Student: The target is a bacterial acyl carrier protein, with this sequence: MSTQDATAIEKVVIDTLVEIAPDIDPAELEPGVDLRQDLDIDSMDFLNFIIRLHERFAIEIPEEDYPRLSTVDGCVDYIRAKQPA

The starting design is a 94-residue minibinder: SPREEWLRQLYAVLAFLIREALNARDVDVVIRDLRDIIKVLEKIMEAEDSEVVERFKEQVEELVERAERGELSLEDLQREFLRLVREFEEARRQ

A model of the two together, with the target as the first chain:
């Protein structure tokens, strides 16, 4: 149940990231890879990624939470915690 | 308005980058963060005309140049950057 929810969220997160930064090879997007430090995603792409997550998952993402969104795993955990029941 | 919302988002990611730079444990990470900060400040300047933002950008550019020449330890780089941030925040309150 929750594993399937996490897998669905992960797929949307990865798809969103590739849309924003199309030069990313999806094979490089292992769950623990740091988007900023390992993949060098720039701040404007990172901001656009966050905006798209807000739109797709209907969640508010205040700036103090941005560090939690540095990995695909972090995004999945954050979104699961923030989504309405 | 869309412009006001865009500016709010730009200032949000700016705040995030400032904290990332001040908490980084490697000079190269700080320099990358400072370069990203410069990009965000350029976007803010495209959306609003602000002498305070322009001055901060120029100060960060000068700091990056010094750091790239190897003139600053991690501690000194972060200390000087923090001073610039405090000046920027103070200037914006006016």
């Amino acid at each position: 149940m929750s594993t399937q929810d996490a897998t669905a969220i992960e797929k949307v997160v990865i798809d969103t990231l590739v849309e924003i930064a199309p030069d990313i090879d999806p094979a490089e997007l292992e769950p623990g890879v740091d988007l900023r430090q390992d993949l060098d995603i720039d701040s404007m792409d990172f901001l656009n990624f966050i905006i798209r997550l807000h739109e797709r998952f209907a969640i508010e993402i205040p700036e103090e939470d941005y560090p939690r969104l540095s990995t695909v795993d972090g995004c999945v955990d954050y979104i699961r915690a923030k989504q309405p029941a | 308005s869309p412009r006001e919302e865009w500016l709010r988002q730009l200032y949000a990611v700016l705040a995030f980058l400032i904290r990332e730079a001040l908490n980084a444990r490697d000079v190269d990470v700080v320099i990358r963060d400072l370069r990203d900060i410069i990009k965000v400040l350029e976007k803010i300047m495209e959306a609003e005309d602000s002498e305070v933002v322009e001055r901060f950008k120029e100060q960060v550019e000068e700091l990056v140049e010094r750091a790239e020449r190897g003139e600053l330890s991690l501690e000194d780089l972060q200390r000087e950057f923090l001073r610039l941030v405090r000046e920027f925040e103070e200037a914006r309150r006016q």

What does the site look like?

Tutor: It is mostly helical. The target offers a hydrophobic patch that includes M44, F46, L47, I51, Y66 and P67, along with polar and charged residues such as R36, D40, S43 and E63. The binder meets it with helices 1 and 2. Every structure and binding outcome we discuss is computed rather than measured. Each variant is compared with the parent sequence, meaning the best design so far.

Student: On the binder's helix 1, W6 rests against target M44 and L47, and Q9 against L47 and I51. How's binding affected by W6→R with Q9→W?

Tutor: Negatively, and by a lot, in the prediction. No reliable bound arrangement emerges. Putting charged arginine against hydrophobic side chains may be costly, but this pair cannot separate the two substitutions.

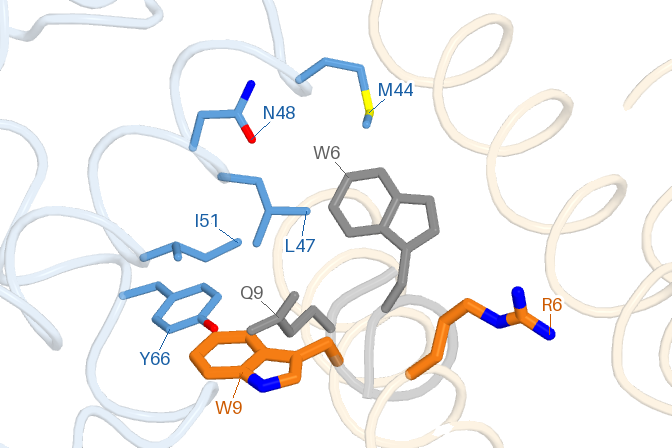
W6→R and Q9→W near target M44, L47 and I51, with old side chains gray, new ones orange and target residues blue. Only one of the repeated predictions is pictured each time, with dashes for its possible hydrogen bonds; the text follows the consensus of the predictions, so the two can differ.

Student: Binder R32, on helix 2, lies against target R36 and hydrogen-bonds to its backbone. What does R32→H, together with W6→V, do to affinity?

Tutor: It lowers predicted affinity sharply, leaving the binder's placement uncertain. Both replacements are shorter, so either might fall short of the old partners.

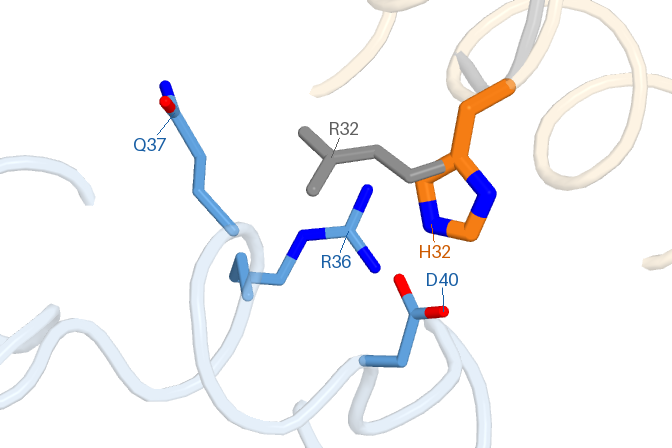
R32→H overlaid on the parent's pose, near target R36, Q37 and D40.

Student: Binder F16, on helix 1, touches target F46, Y66 and P67. Does a variant with F16→D and W6→Y enhance binding?

Tutor: No, it is predicted to reduce binding greatly, with no dependable complex. Tyrosine keeps a ring at position 6, whereas aspartate brings a charge to a nonpolar surface. That makes aspartate a plausible culprit, though neither change is tested alone.

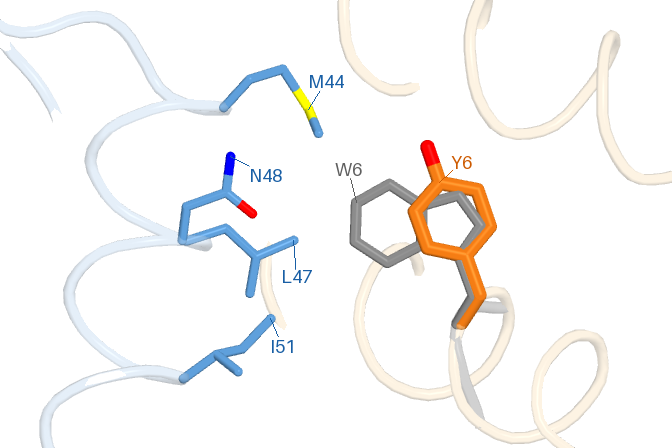
W6→Y overlaid on the parent's pose, near target M44, L47 and I51.

Student: How's binding affected by Q9→W alone, where the glutamine touches target L47 and I51?

Tutor: Positively, with a large predicted gain, and this becomes the parent sequence. W9 keeps those partners and also reaches target I50 and H54. Its broad ring probably covers hydrophobic surface that glutamine leaves exposed. This also points to W6→R as the trouble in the earlier pair: a harmful substitution can hide a helpful one.

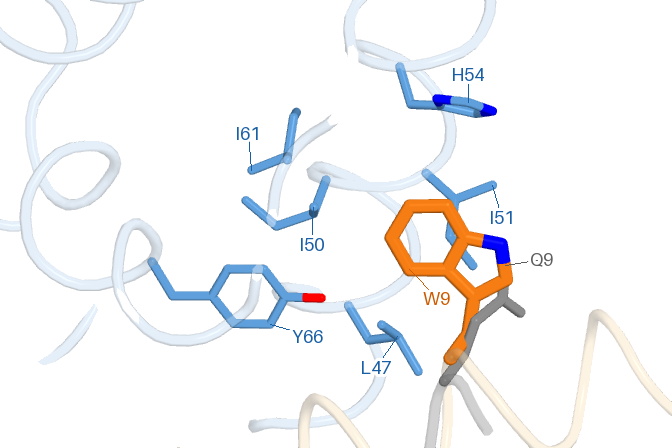
Q9→W beside target L47, I50, I51 and H54.

Student: Binder K43, on helix 2, leans on target M44. What does K43→N, combined with the reversal W9→Q, do to affinity?

Tutor: It lowers modelled affinity a great deal. N43 still touches target M44, but Q9 loses I50 and H54. New contacts from binder F16 to target E63, and a hydrogen bond from binder D36 to target S43, don't compensate. Losing the tryptophan is probably explanation enough, so the effect of N43 remains unknown.

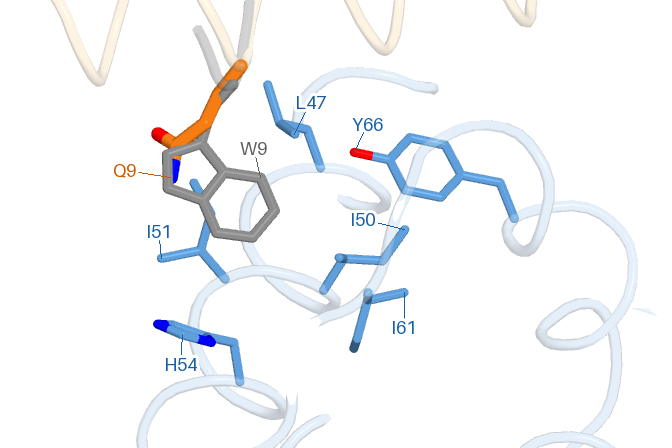
W9→Q beside target L47, I50, I51 and H54.

Student: Binder L17 touches target S43, next to where F16 meets target F46, Y66 and P67. Does the F16→I, L17→H variant enhance binding?

Tutor: No, computed binding is much weaker, and the binder has no clear position. Isoleucine lacks the flat aromatic face, and histidine adds a polar ring beside it; either could spoil the fit.

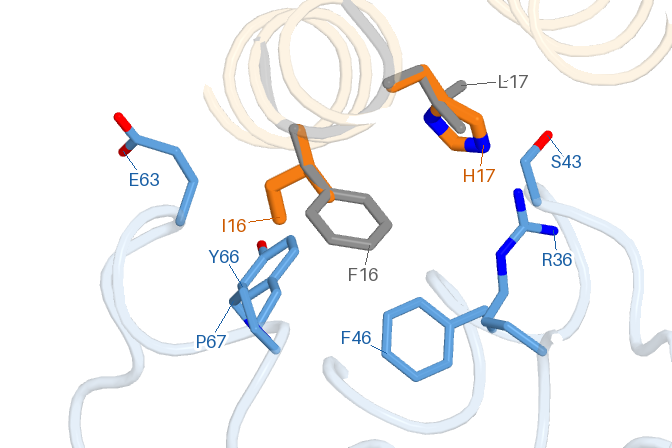
F16→I and L17→H overlaid on the parent's pose, near target S43, F46, Y66 and P67.

Student: Binder E20 on helix 1 and D36 on helix 2 both form salt bridges with target R36, and D36 also touches target S43. How's binding affected by E20→Y with D36→G?

Tutor: Very negatively, by prediction, with no trustworthy structure. The likely cost is removing negative charges around the target's arginine, and glycine may also loosen helix 2.

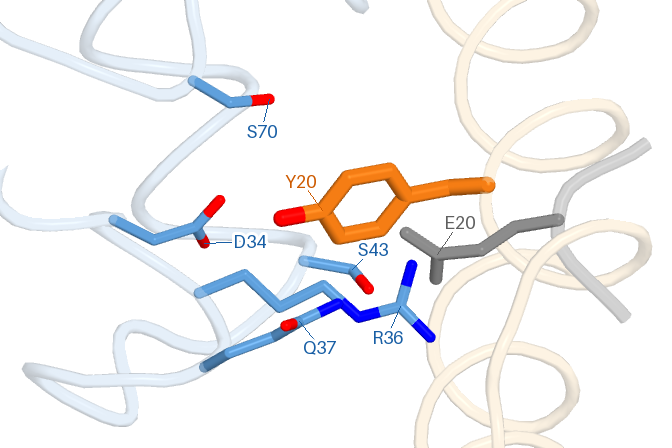
E20→Y near target R36, Q37 and S43.

Student: Binder W9 spans target L47, I50, I51 and H54. What does W9→L do to affinity?

Tutor: It lowers expected affinity steeply. L9 reaches only I51, and a contact gained between binder A12 and target E63 doesn't make up for it. Being hydrophobic seems insufficient here; the position apparently needs tryptophan's breadth.

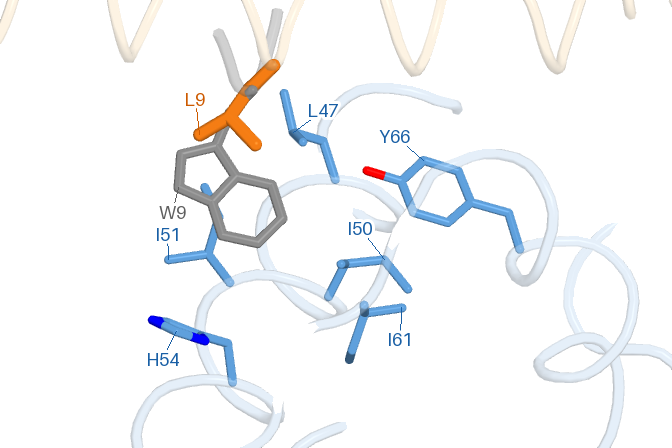
W9→L beside target L47, I50, I51 and H54.

Student: On helix 1, binder A12 just grazes target E63 and Y66, while F16 sits against F46, Y66 and P67. Does the A12→R, F16→W variant enhance binding?

Tutor: No, predicted binding falls heavily, and no convincing complex forms. Arginine might seem a partner for target E63, but both substitutions add bulk near Y66, so crowding is a possible cause.

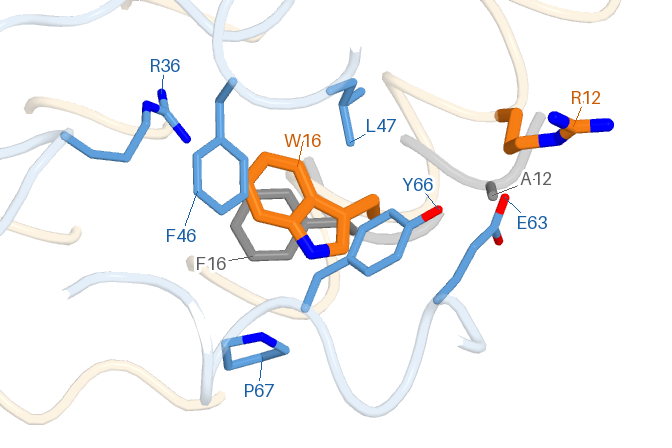
A12→R and F16→W near target F46, E63, Y66 and P67.

Student: Binder R32 sits close to target R36, a like charge. In this parent it bonds to that residue's backbone and forms a salt bridge with target D40. How's binding affected by R32→L?

Tutor: Negatively: the computed loss is large and the docking uncertain. Leucine removes the repulsion but can make neither polar interaction, which suggests that those are worth more than the repulsion costs.

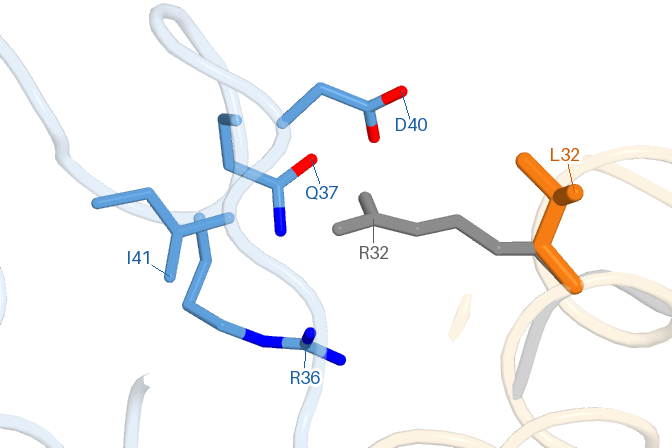
R32→L overlaid on the parent's pose, near target R36 and D40.

Student: Back to the binder's acids that pair with target R36. What does E20→Q with D36→G do to affinity?

Tutor: It lowers predicted affinity severely, again without a settled placement. Glutamine keeps glutamate's shape but not its charge. Both variants at position 20 also carry D36→G, however, so we cannot tell how much E20 matters by itself.

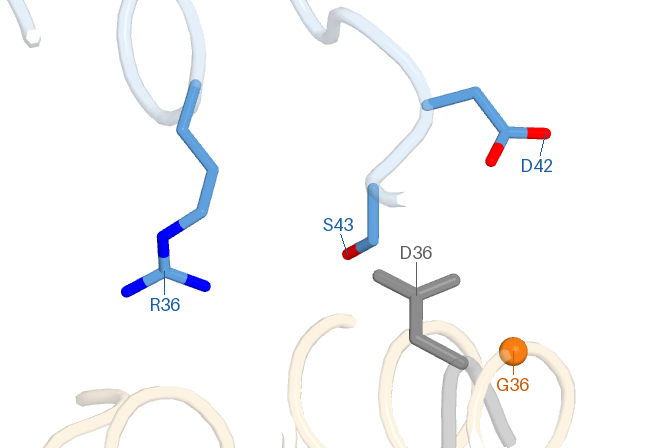
D36→G near target R36, D42 and S43.

Student: Binder L10, on helix 1, contacts target M44. Does the L10→N variant enhance binding?

Tutor: No, it is expected to reduce binding greatly, and the complex is poorly defined. Asparagine is polar and a poorer helix former, so it may disturb either the hydrophobic contact or the helix itself.

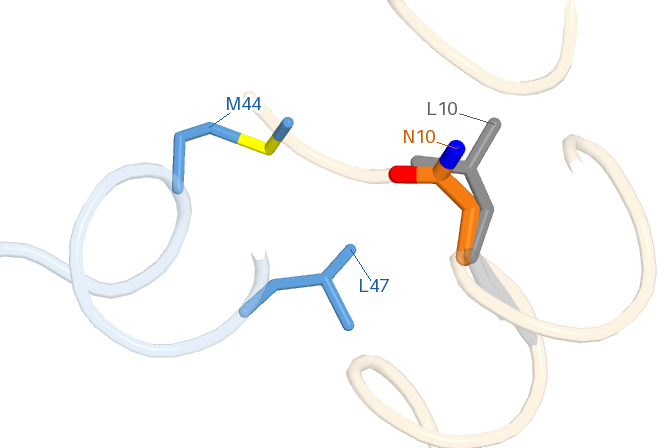
L10→N overlaid on the parent's pose, near target M44 and L47.

Student: Binder V40, on helix 2, only brushes target S43 and M44. How's binding affected by V40→S?

Tutor: Negatively, with a large modelled drop. S40 makes no consistent target contact, and binder A15 loses its contact with target E63. Such small changes don't explain the size of the loss; perhaps valine supports the binder's own packing.

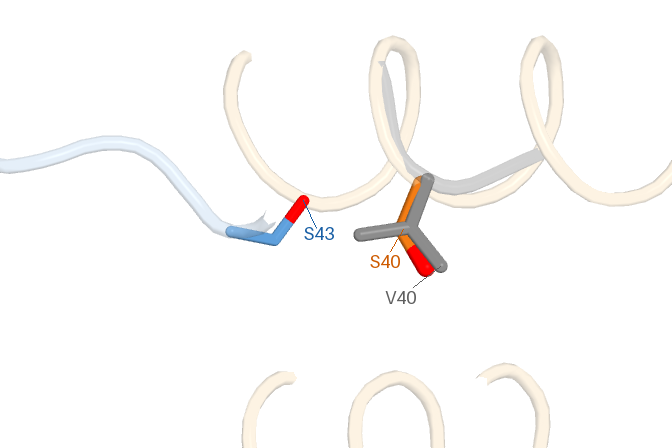
V40→S near target S43, with the parent overlaid on the variant's pose.

Student: What does L17→Y do to affinity, given that this binder leucine touches target S43?

Tutor: It lowers computed affinity drastically, and no credible arrangement is found. Tyrosine may be too bulky or polar there, which would also fit the earlier variant carrying histidine.

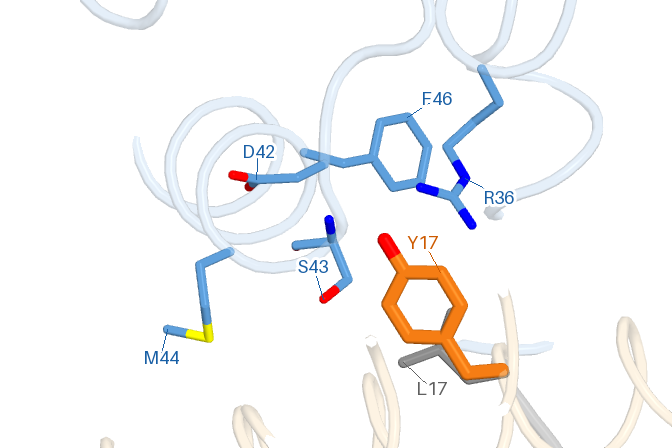
L17→Y overlaid on the parent's pose, near target R36, S43 and F46.

Student: On helix 1, binder V13 touches target L47 and Y66, and F16 touches F46, Y66 and P67. Does the V13→F, F16→Y variant enhance binding?

Tutor: Yes, it enhances predicted binding, and both substitutions join W9 in the parent sequence. F13 keeps valine's partners and adds target S43 and F46. Y16 keeps the ring contacts while also touching and hydrogen-bonding to target R36. Binder L10 and L17 lose their contacts with target M44 and S43. Fuller packing and the new hydroxyl may both help, but their shares are unresolved.

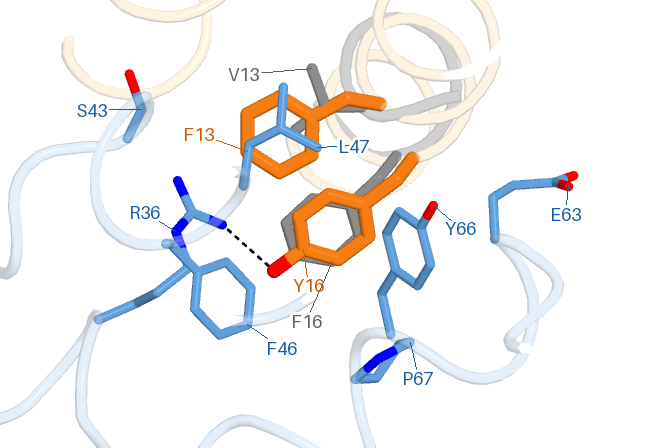
V13→F and F16→Y among target R36, S43, F46, L47, Y66 and P67.

Student: With binder F13 now against target S43, F46, L47 and Y66, how's binding affected by F13→D?

Tutor: Negatively, by a wide predicted margin. D13 retains only L47. Binder Y16 lets go of target R36, and binder K39 loses a salt bridge with target D42, although L10 regains target M44. A small charged group probably suits this patch poorly and unsettles neighboring contacts.

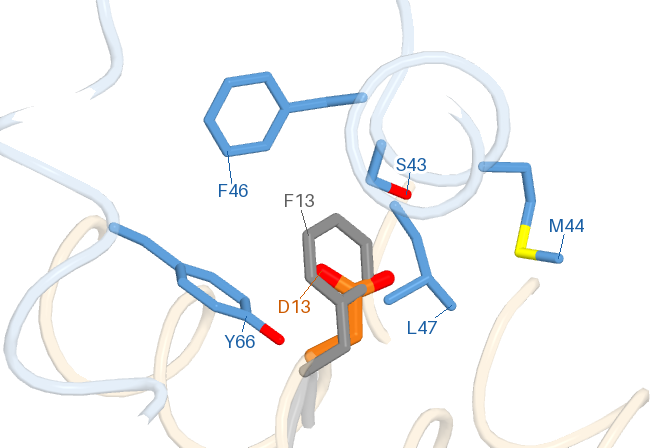
F13→D beside target S43, F46, L47 and Y66.

Student: Binder Y16 hydrogen-bonds to target R36 and lies against it, F46, Y66 and P67. What does Y16→W do to affinity?

Tutor: It lowers modelled affinity substantially. W16 keeps those neighbors and even adds target E63, but the hydrogen bond disappears, as does the one from binder R32 to the backbone of target R36. The larger ring seems to disrupt the polar network, so touching more of the target need not help.

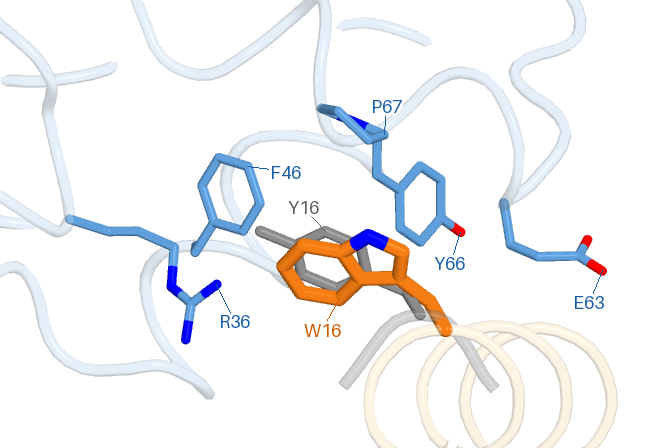
Y16→W among target R36, F46, E63, Y66 and P67.

Student: Binder L84, on helix 4, has no persistent contact with the target. Does the L84→Q variant enhance binding?

Tutor: No, predicted binding is essentially unaltered, and the parent sequence keeps L84. Glutamine doesn't engage the target either, presumably because the position lies outside the interface.

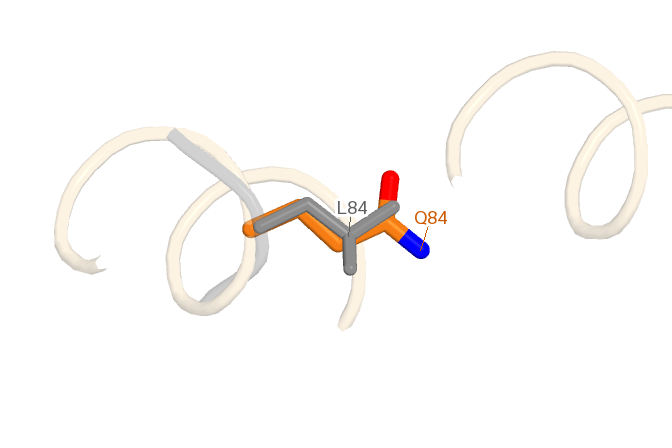
L84→Q, with no target residue close enough to be drawn.

Student: Which design is best overall?

Tutor: The one carrying Q9→W, V13→F and F16→Y, which has a confidently modelled interface and is predicted to bind far better than the start: SPREEWLRWLYAFLAYLIREALNARDVDVVIRDLRDIIKVLEKIMEAEDSEVVERFKEQVEELVERAERGELSLEDLQREFLRLVREFEEARRQ

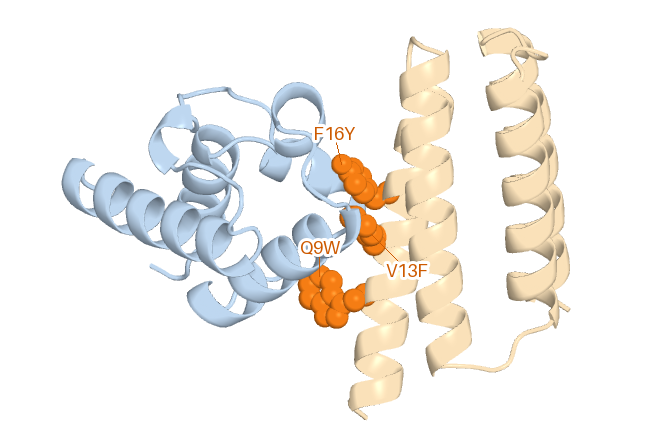
The whole final complex, with the target pale blue, the binder pale orange and the side chains that differ from the start as orange spheres.

Student: So what does this target want from a binder?

Tutor: The predictions favor an aromatic face on helix 1. Binder W6 covers target M44, L47 and I51; W9 extends to I50 and H54; and F13 fills in against F46, L47 and Y66. At position 16 they favor tyrosine over tryptophan, probably because it combines ring packing with a hydrogen bond to target R36.

They also favor complementary charges around that face. Binder E20, D33 and D36 surround target R36, while binder R32, K39 and R19 pair with target D40, D42 and E63, respectively. Of these, only R32 is tested alone.

The changes to avoid, by these predictions, are charges on the hydrophobic patch, smaller side chains at binder position 9, small polar replacements for L10 or V40, a bulky ring at 17, and removal of the binder's polar partners for target R36.